Student: The target is a ketosteroid isomerase-related protein from Actinomycetota.

Target sequence: MGEAREITDRLLDAYIAGDRDALVRLYATDAVAETPDAPRIEGGTAIADYLMAVRRAFPDAGRESTTRYESGDTAIDEGFFVGTHTEALITAEGLEVPPTGRSVRLRECNIVTVKDGMAVSHRQYFDQLDLMSQLGLVEPGGDTGSSRDAPSTDTSR

Starting minibinder: HPRPPRARLYAVRLRKGDEEVVMVFIQLEDEEGRFSQGKVYFYGDIETEEVDVGNYRLRITARRDGDRITFDVEMRRRPQ

Structure prediction before any mutation:
């Protein structure tokens, strides 16, 4: 088990435990994260705060079916984020999703690169529209519901 | 005869403080059947936003009708 795997496993443990101080220590001060709802989160403190906001929104947060890999200084986790949305979820843009009470099982991949015993890069992949759909938040956005083929607007002007 | 491009929109209502923000996911199919995705936000009383999706620039106007939001979409091909 290499250092990348060890640090990444500690990040998951700290996240599940809701241990912000551990997360701050495990991310480099200048670490960068990328997520579907935030193309760039700069700084270990900002990354930890983002993760704590998600943890707060889903107090029973966990992972299922996790498959773990390591290549050099990089660890990769594939699996499902699971949880029940019982508190407001704050996106990385600072927007609020009011609690829905819905449970999610969201496929995700996390890619963490480690240097000098700390995470310096964290890329997270998941389908944000799938998340919103599982939360029951996707509306007919003018024409996404049960309508016939509402026009893709083909407008000549 | 290429077919006209099509856009499908999916809306999610979010909040920023006491203000509603509408997040719109866009799936665009071009005249060759290729899909591109976009995302745009309507803050407060902003009714019109522009976003580039694939080879197109979309102008999207949000209209409120009771509890519903509908969208009018104008598309034009982007300059090369």
């Amino acid at each position: 088990m290499g250092e990348a795997r060890e640090i990444t496993d500690r990040l998951l443990d700290a996240y599940i435990a809701g241990d912000r101080d551990a997360l701050v220590r495990l991310y480099a001060t200048d670490a960068v994260a990328e997520t579907p709802d935030a193309p760039r989160i700069e700084g270990g403190t900002a990354i930890a705060d983002y993760l704590m906001a998600v943890r707060r929104a889903f107090p029973d947060a966990g992972r299922e079916s996790t498959t773990r890999y390591e290549s050099g200084d990089t660890a990769i986790d594939e699996g499902f984020f699971v949880g029940t949305h019982t508190e407001a979820l704050i996106t990385a843009e600072g927007l609020e999703v009011p609690p829905t009470g819905r449970s999610v099982r969201l496929r995700e991949c996390n890619i963490v690169t480690v240097k000098d015993g700390m995470a310096v890069s964290h890329r997270q992949y998941f389908d944000q529209l799938d998340l919103m759909s599982q939360l029951g938040l996707v509306e007919p956005g003018g024409d996404t519901g049960s309508s016939r083929d509402a026009p893709s607007t083909d407008t000549s002007r | 005869h290429p077919r006209p491009p099509r856009a499908r929109l999916y809306a999610v209502r979010l909040r920023k403080g006491d203000e509603e923000v509408v997040m719109v996911f866009i799936q665009l199919e071009d005249e060759e059947g290729r899909f591109s995705q976009g995302k745009v936000y309507f803050y407060g009383d902003i009714e019109t936003e522009e976003v580039d999706v694939g080879n197109y620039r979309l102008r999207i106007t949000a209209r409120r009708d009771g509890d519903r939001i509908t969208f009018d979409v104008e598309m034009r091909r982007r300059p090369q």

Tutor: All the structures and effects on binding here are computed predictions, not laboratory measurements.

Student: What does Tyr41Trp/Asp67His do to the binder?

Tutor: The pair is predicted to be tolerated. Tyr41, on the binder's third strand, hydrogen-bonds to target Glu93 and rests against Leu95, whereas tryptophan only grazes both. His67, in a loop, brushes target Glu139. The binder shifts and its Met23 leaves target Met132. With no net gain, the starting design remains the template.

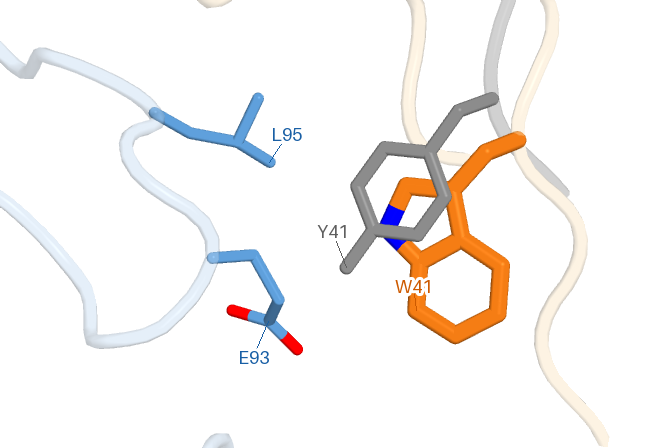
Tyr41Trp near target Glu93 and Leu95, with the old side chain gray, the new one orange and target residues blue. In every panel, a dashed line is a polar contact in that particular model; some don't hold up in repeat predictions, and the text doesn't count them.

Student: How about Val12Asn, on the first strand?

Tutor: Computed binding goes down sharply. Val12 nestles among target Met132, Leu137 and Val138, and with asparagine no reliable binding arrangement emerges. A polar amide probably pays to shed water in this greasy spot without finding hydrogen-bond partners.

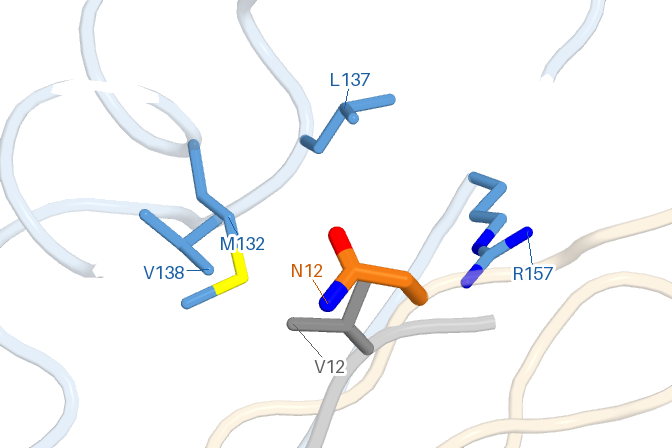
Val12Asn with target Met132, Leu137, Val138 and Arg157.

Student: And Tyr10Ile/Phe71Tyr?

Tutor: That variant ranks worse. Isoleucine keeps the contacts of Tyr10 with target Leu129 and Val138. On the sixth strand, Phe71 has no steady partner, and tyrosine just skims target Thr144. These contacts don't explain the decline, and either mutation could be responsible.

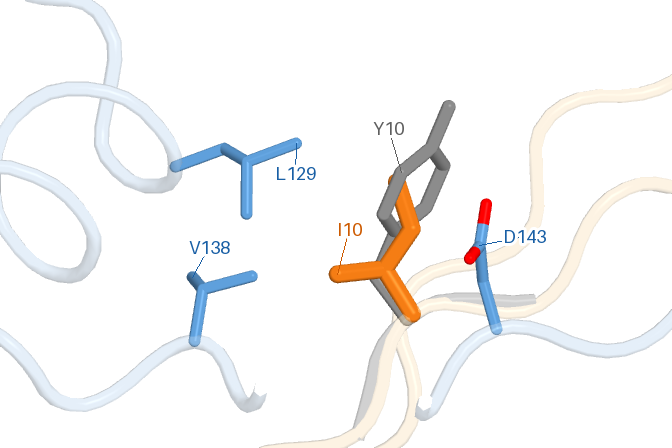
Tyr10Ile with target Leu129, Val138 and Asp143, the old binder overlaid on the new pose.

Student: What happens with Val21Leu?

Tutor: It is predicted to be harmless. Both side chains reach from the second strand to target Leu95, so there seems to be room for an extra carbon, but no reward. The template keeps valine.

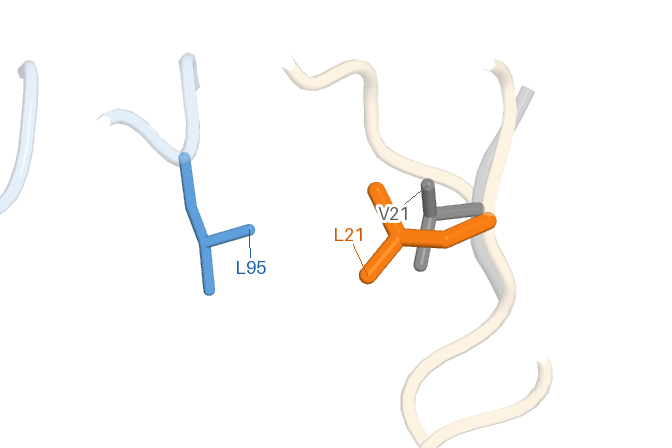
Val21Leu beside target Leu95.

Student: What about Arg13His?

Tutor: Computed binding holds about level. Arg13 lies against target Glu139 and forms a salt bridge, which histidine replaces with a hydrogen bond. The binder also moves, so that its Ala7 and Leu9 make backbone hydrogen bonds with target Thr144 and Gly141. The salt bridge looks dispensable, though those bonds may compensate.

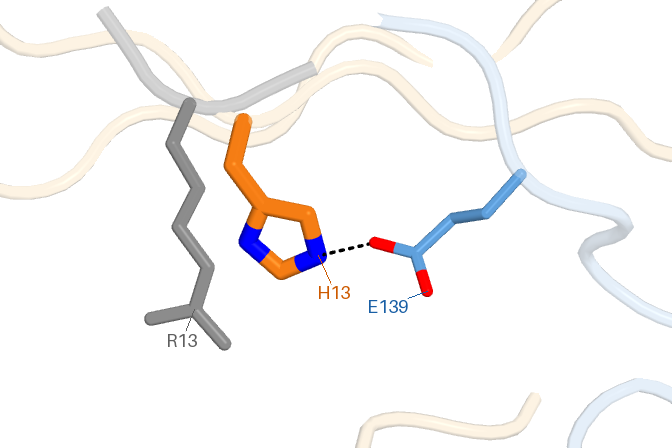
Arg13His beside target Glu139.

Student: How does Lys39Arg fare?

Tutor: It ranks about the same. Arginine preserves the lysine's hydrogen bond to target Gln128 and adds one to the backbone of Pro36. The binder shifts and gains the same Ala7 and Leu9 bonds, but its Tyr41 lets go of target Glu93. Extra hydrogen bonds need not improve a design, and the template is unchanged.

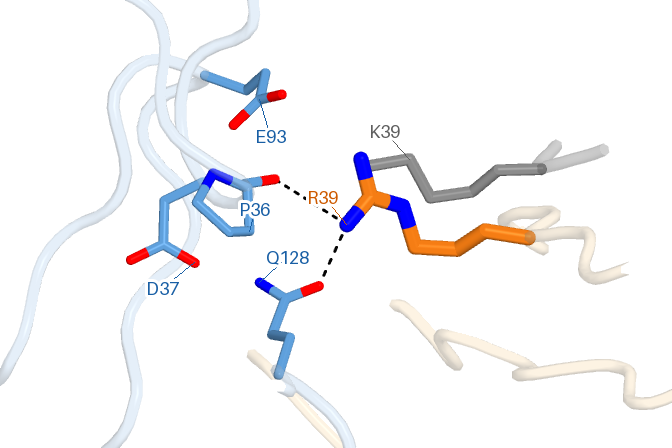
Lys39Arg with target Pro36, Asp37, Glu93 and Gln128.

Student: What does Val12Phe do?

Tutor: It is predicted to be severely damaging. The valine's fit against target Met132, Leu137 and Val138 gives way to a complex that cannot be modelled with confidence. Phenylalanine is hydrophobic too, so I infer that size and shape matter here as well as polarity.

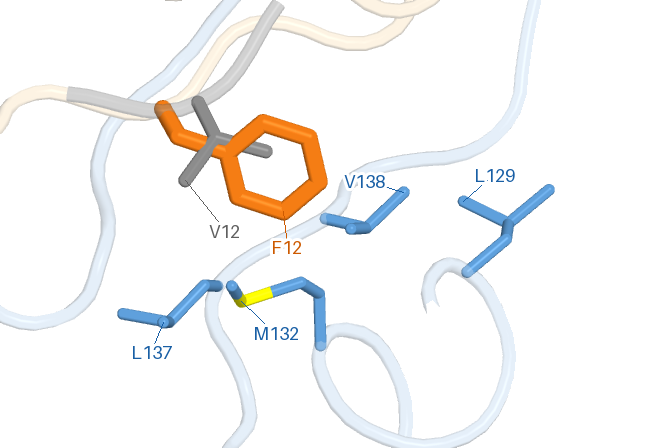
Val12Phe with target Leu129, Met132, Leu137 and Val138.

Student: And Phe71Lys?

Tutor: This variant is predicted to bind more weakly. Neither residue touches the target steadily, so direct contacts offer no explanation. The binder does move, and perhaps phenylalanine helps support its own sheet.

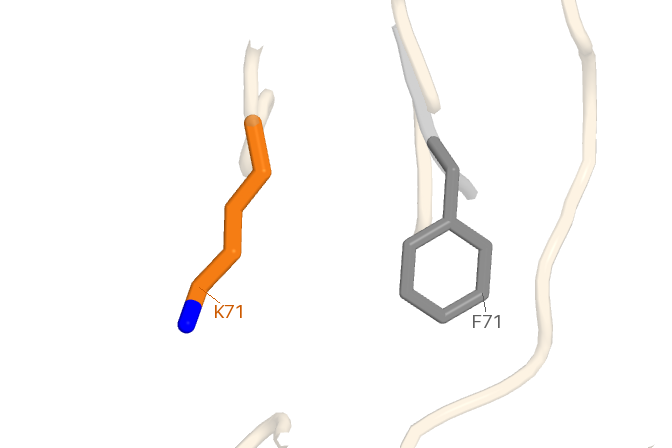
Phe71Lys, with the old binder overlaid on the new pose and no target residue near enough to draw.

Student: What comes of Tyr10His/Glu74Tyr?

Tutor: Together they are predicted to be tolerated. His10 retains target Leu129 but loses Val138. Position 74, on the sixth strand, trades a salt bridge with target Arg157 for packing against Arg148 and Asp149. As the binder shifts, its Ala11 also settles against target Glu139. Gains may offset losses, and neither mutation is kept.

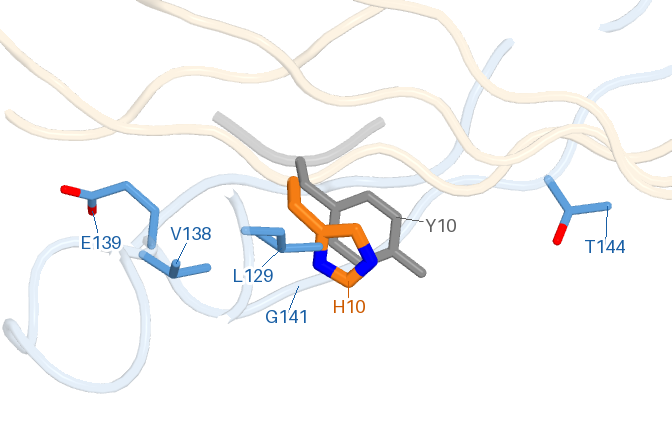
Tyr10His with target Leu129, Val138, Glu139, Gly141 and Thr144.

Student: How about Phe25Ser?

Tutor: It ranks far worse. From the second strand, Phe25 covers Gln128, Leu129 and Met132 on a target helix, while serine hardly reaches Leu129. Binder Met23 loses Met132 as well. In the shifted complex, binder Arg6 forms a salt bridge with target Asp143 and Ala7 bonds to Thr144, but these apparently cannot replace the hydrophobic cover.

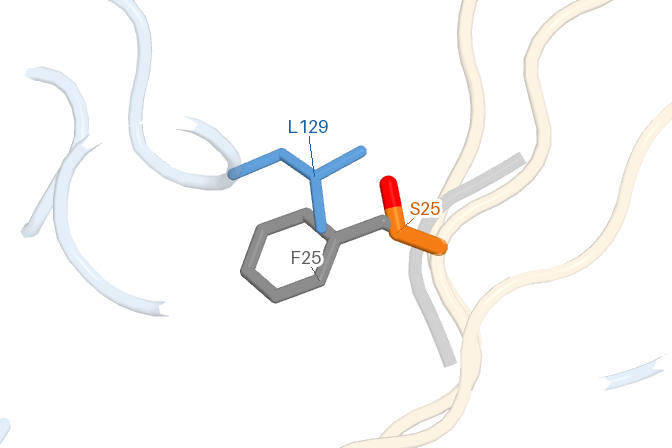
Phe25Ser near target Leu129, the old binder overlaid on the new pose.

Student: And Val12Trp?

Tutor: A large drop in binding is predicted, with no trustworthy placement of the binder. The bulky indole presumably cannot fit where valine meets target Met132, Leu137 and Val138. As with asparagine and phenylalanine, the results point to a need for something both compact and nonpolar.

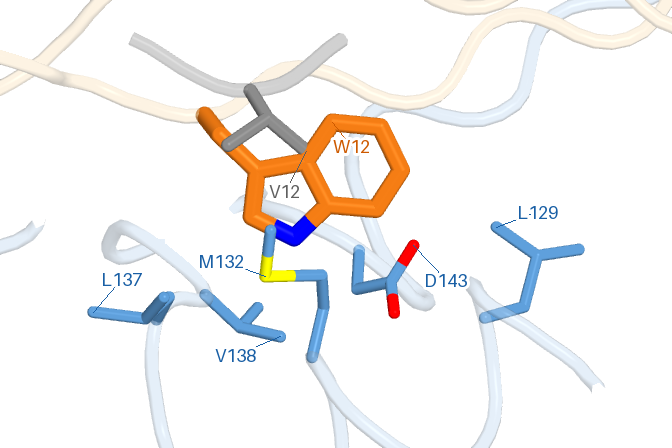
Val12Trp with target Leu129, Met132, Leu137, Val138 and Asp143.

Student: What does Tyr41Trp do alone?

Tutor: Computed binding is essentially unchanged. Tryptophan again gives up the tyrosine's hydrogen bond to target Glu93 and most of its contact with Leu95. The binder shifts, Met23 leaving target Met132 and Ala11 meeting Glu139. That hydrogen bond seems optional, and the template is still the starting design.

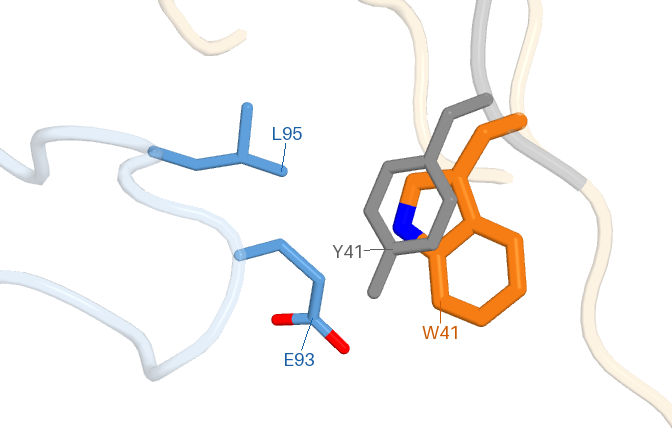
Tyr41Trp near target Glu93 and Leu95.

Student: How does Ala7Gly/Gln27Leu fare?

Tutor: The pair is predicted to be advantageous and becomes the template. Neither original residue has a steady target contact. Now Leu27, on the second strand, meets target Leu129, and the Gly7 backbone hydrogen-bonds to Thr144. The binder repositions, with Leu9 pairing with target Gly141 and Val73 touching Thr144, though Phe25 loses Met132.

Student: Which mutation matters more?

Tutor: No variant separates them. Leucine plausibly extends the hydrophobic patch, and glycine may ease the backbone's approach. However, Ala7 makes similar bonds in earlier variants that rank no better.

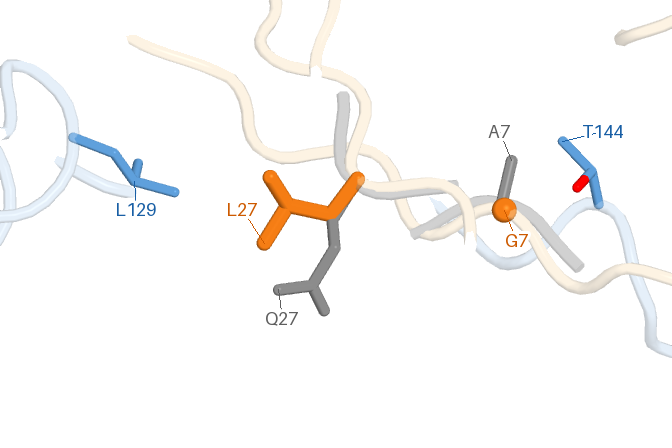
Ala7Gly/Gln27Leu with target Leu129 and Thr144, the old binder overlaid on the new pose.

Student: On that template, what about Ala11Arg/Val21Phe?

Tutor: This variant is predicted to bind much more weakly. Arg11 keeps the alanine's backbone bond to target Glu139 and adds packing and a salt bridge there. Phe21, like valine, touches target Leu95. Binder Phe25 regains Met132, but Arg13, Arg15 and Met23 lose packing against target Glu139, Pro98 and Met132, respectively. The larger side chains may crowd their neighbours, though neither can be singled out.

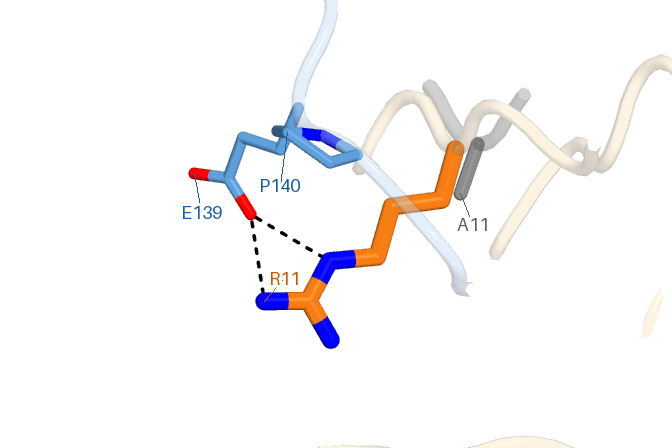
Ala11Arg with target Glu139 and Pro140.

Student: And Leu9Asp/Arg77Glu?

Tutor: The combination is predicted to be harmful. Leu9 lies against target Gly141 and makes backbone bonds with it and Gly142, while aspartate only brushes those residues and Asp143. Position 77 has no steady target contact either way. The binder shifts, losing the Phe71 contact with target Gly141 and the Arg15 contact with Pro98, although Lys16 gains a bond to Glu93. Aspartate is a poor strand former and may be repelled by Asp143, but Arg77Glu could also contribute.

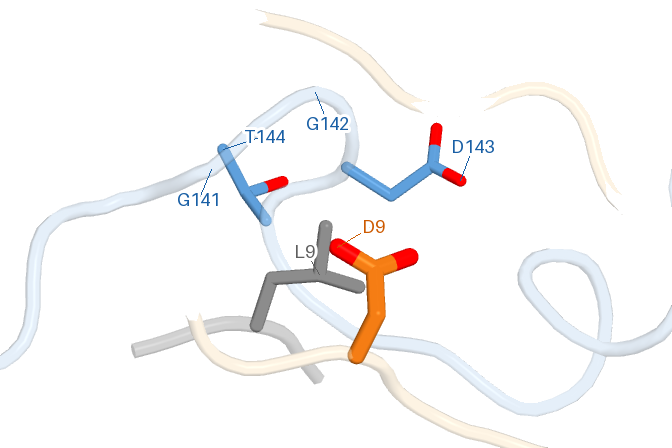
Leu9Asp with target Gly141, Gly142, Asp143 and Thr144.

Student: What happens with Gly7Tyr/Phe25Gln?

Tutor: Computed binding goes down steeply. Tyr7 leans on target Thr144 and Gly145 but lacks the glycine's backbone bonds. Gln25 scarcely touches target Gln128 and loses the phenylalanine's contact with Leu129. In the shifted binder, Leu9 also parts from target Gly141, and Val12 from Val138. The result echoes Phe25Ser, though both mutations may play a part.

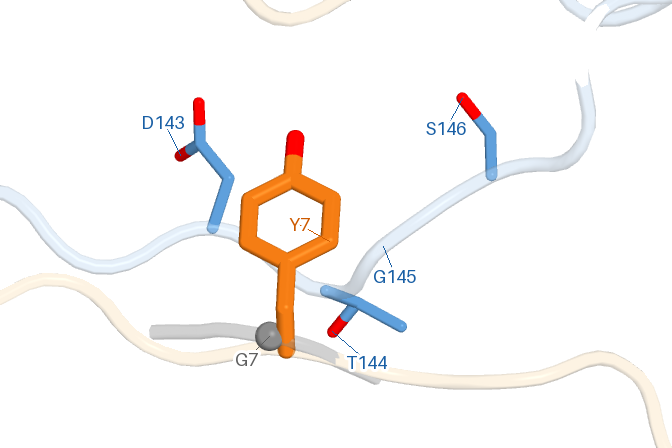
Gly7Tyr with target Asp143, Thr144, Gly145 and Ser146.

Student: How about Ala11Tyr?

Tutor: It is predicted to be helpful and is carried forward. Tyrosine keeps the backbone bond to target Glu139 and lays its ring along Glu139, Pro140 and Gly141. Binder Lys16 gains a hydrogen bond to the backbone of target Glu93, and Met75 reaches Thr144. Arg13 loses Glu139, salt bridge included, and Arg15 loses Pro98. Proline and glycine offer a good surface for a flat ring, which probably outweighs those losses.

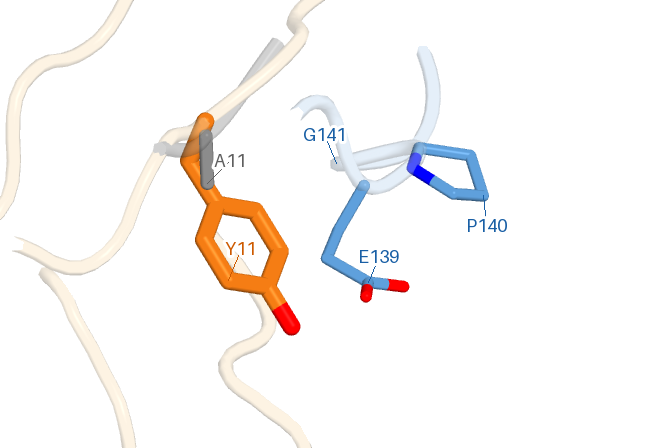
Ala11Tyr with target Glu139, Pro140 and Gly141.

Student: Which design is best overall?

Tutor: The one carrying Ala7Gly/Ala11Tyr/Gln27Leu. It ranks far better than the start, and its interface is confidently predicted.

Final sequence: HPRPPRGRLYYVRLRKGDEEVVMVFILLEDEEGRFSQGKVYFYGDIETEEVDVGNYRLRITARRDGDRITFDVEMRRRPQ

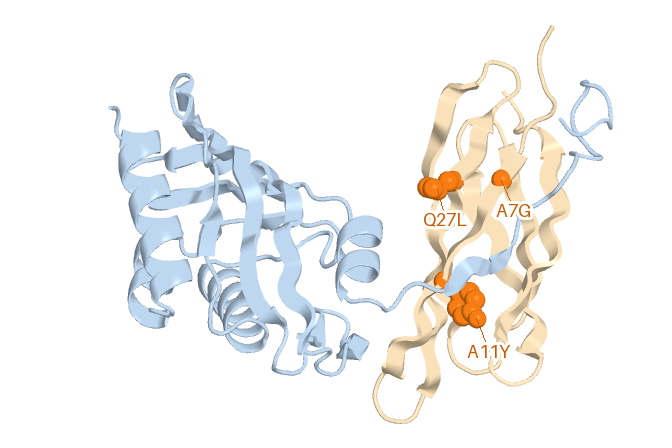
The whole final complex, with the target pale blue, the binder pale orange and the side chains that differ from the start as orange spheres.

Student: So what does this target want from a binder?

Tutor: The predictions favor a first strand whose backbone pairs with the target: Gly7 with Thr144, Leu9 with Gly141 and Gly142, Tyr11 with Glu139, and Arg15 with Glu96. They also favor a compact nonpolar residue at binder position 12, a large hydrophobic one at 25 and an aromatic ring at 11. Binder Tyr10, Met23 and Leu27 complete the cover over target Leu129, Met132 and Val138, while Leu14 and Val21 meet Leu95.

Binder positions 13, 39 and 41 accept the substitutions tried, and 21 accepts leucine. The predictions argue against polar or bulky residues at 12, polar ones at 25 and lysine at 71. Aspartate at 9, tyrosine at 7, arginine at 11 and phenylalanine at 21 are suspect, but each appears only alongside another mutation. Overall, well-fitted nonpolar contact along paired strands is favored over extra salt bridges.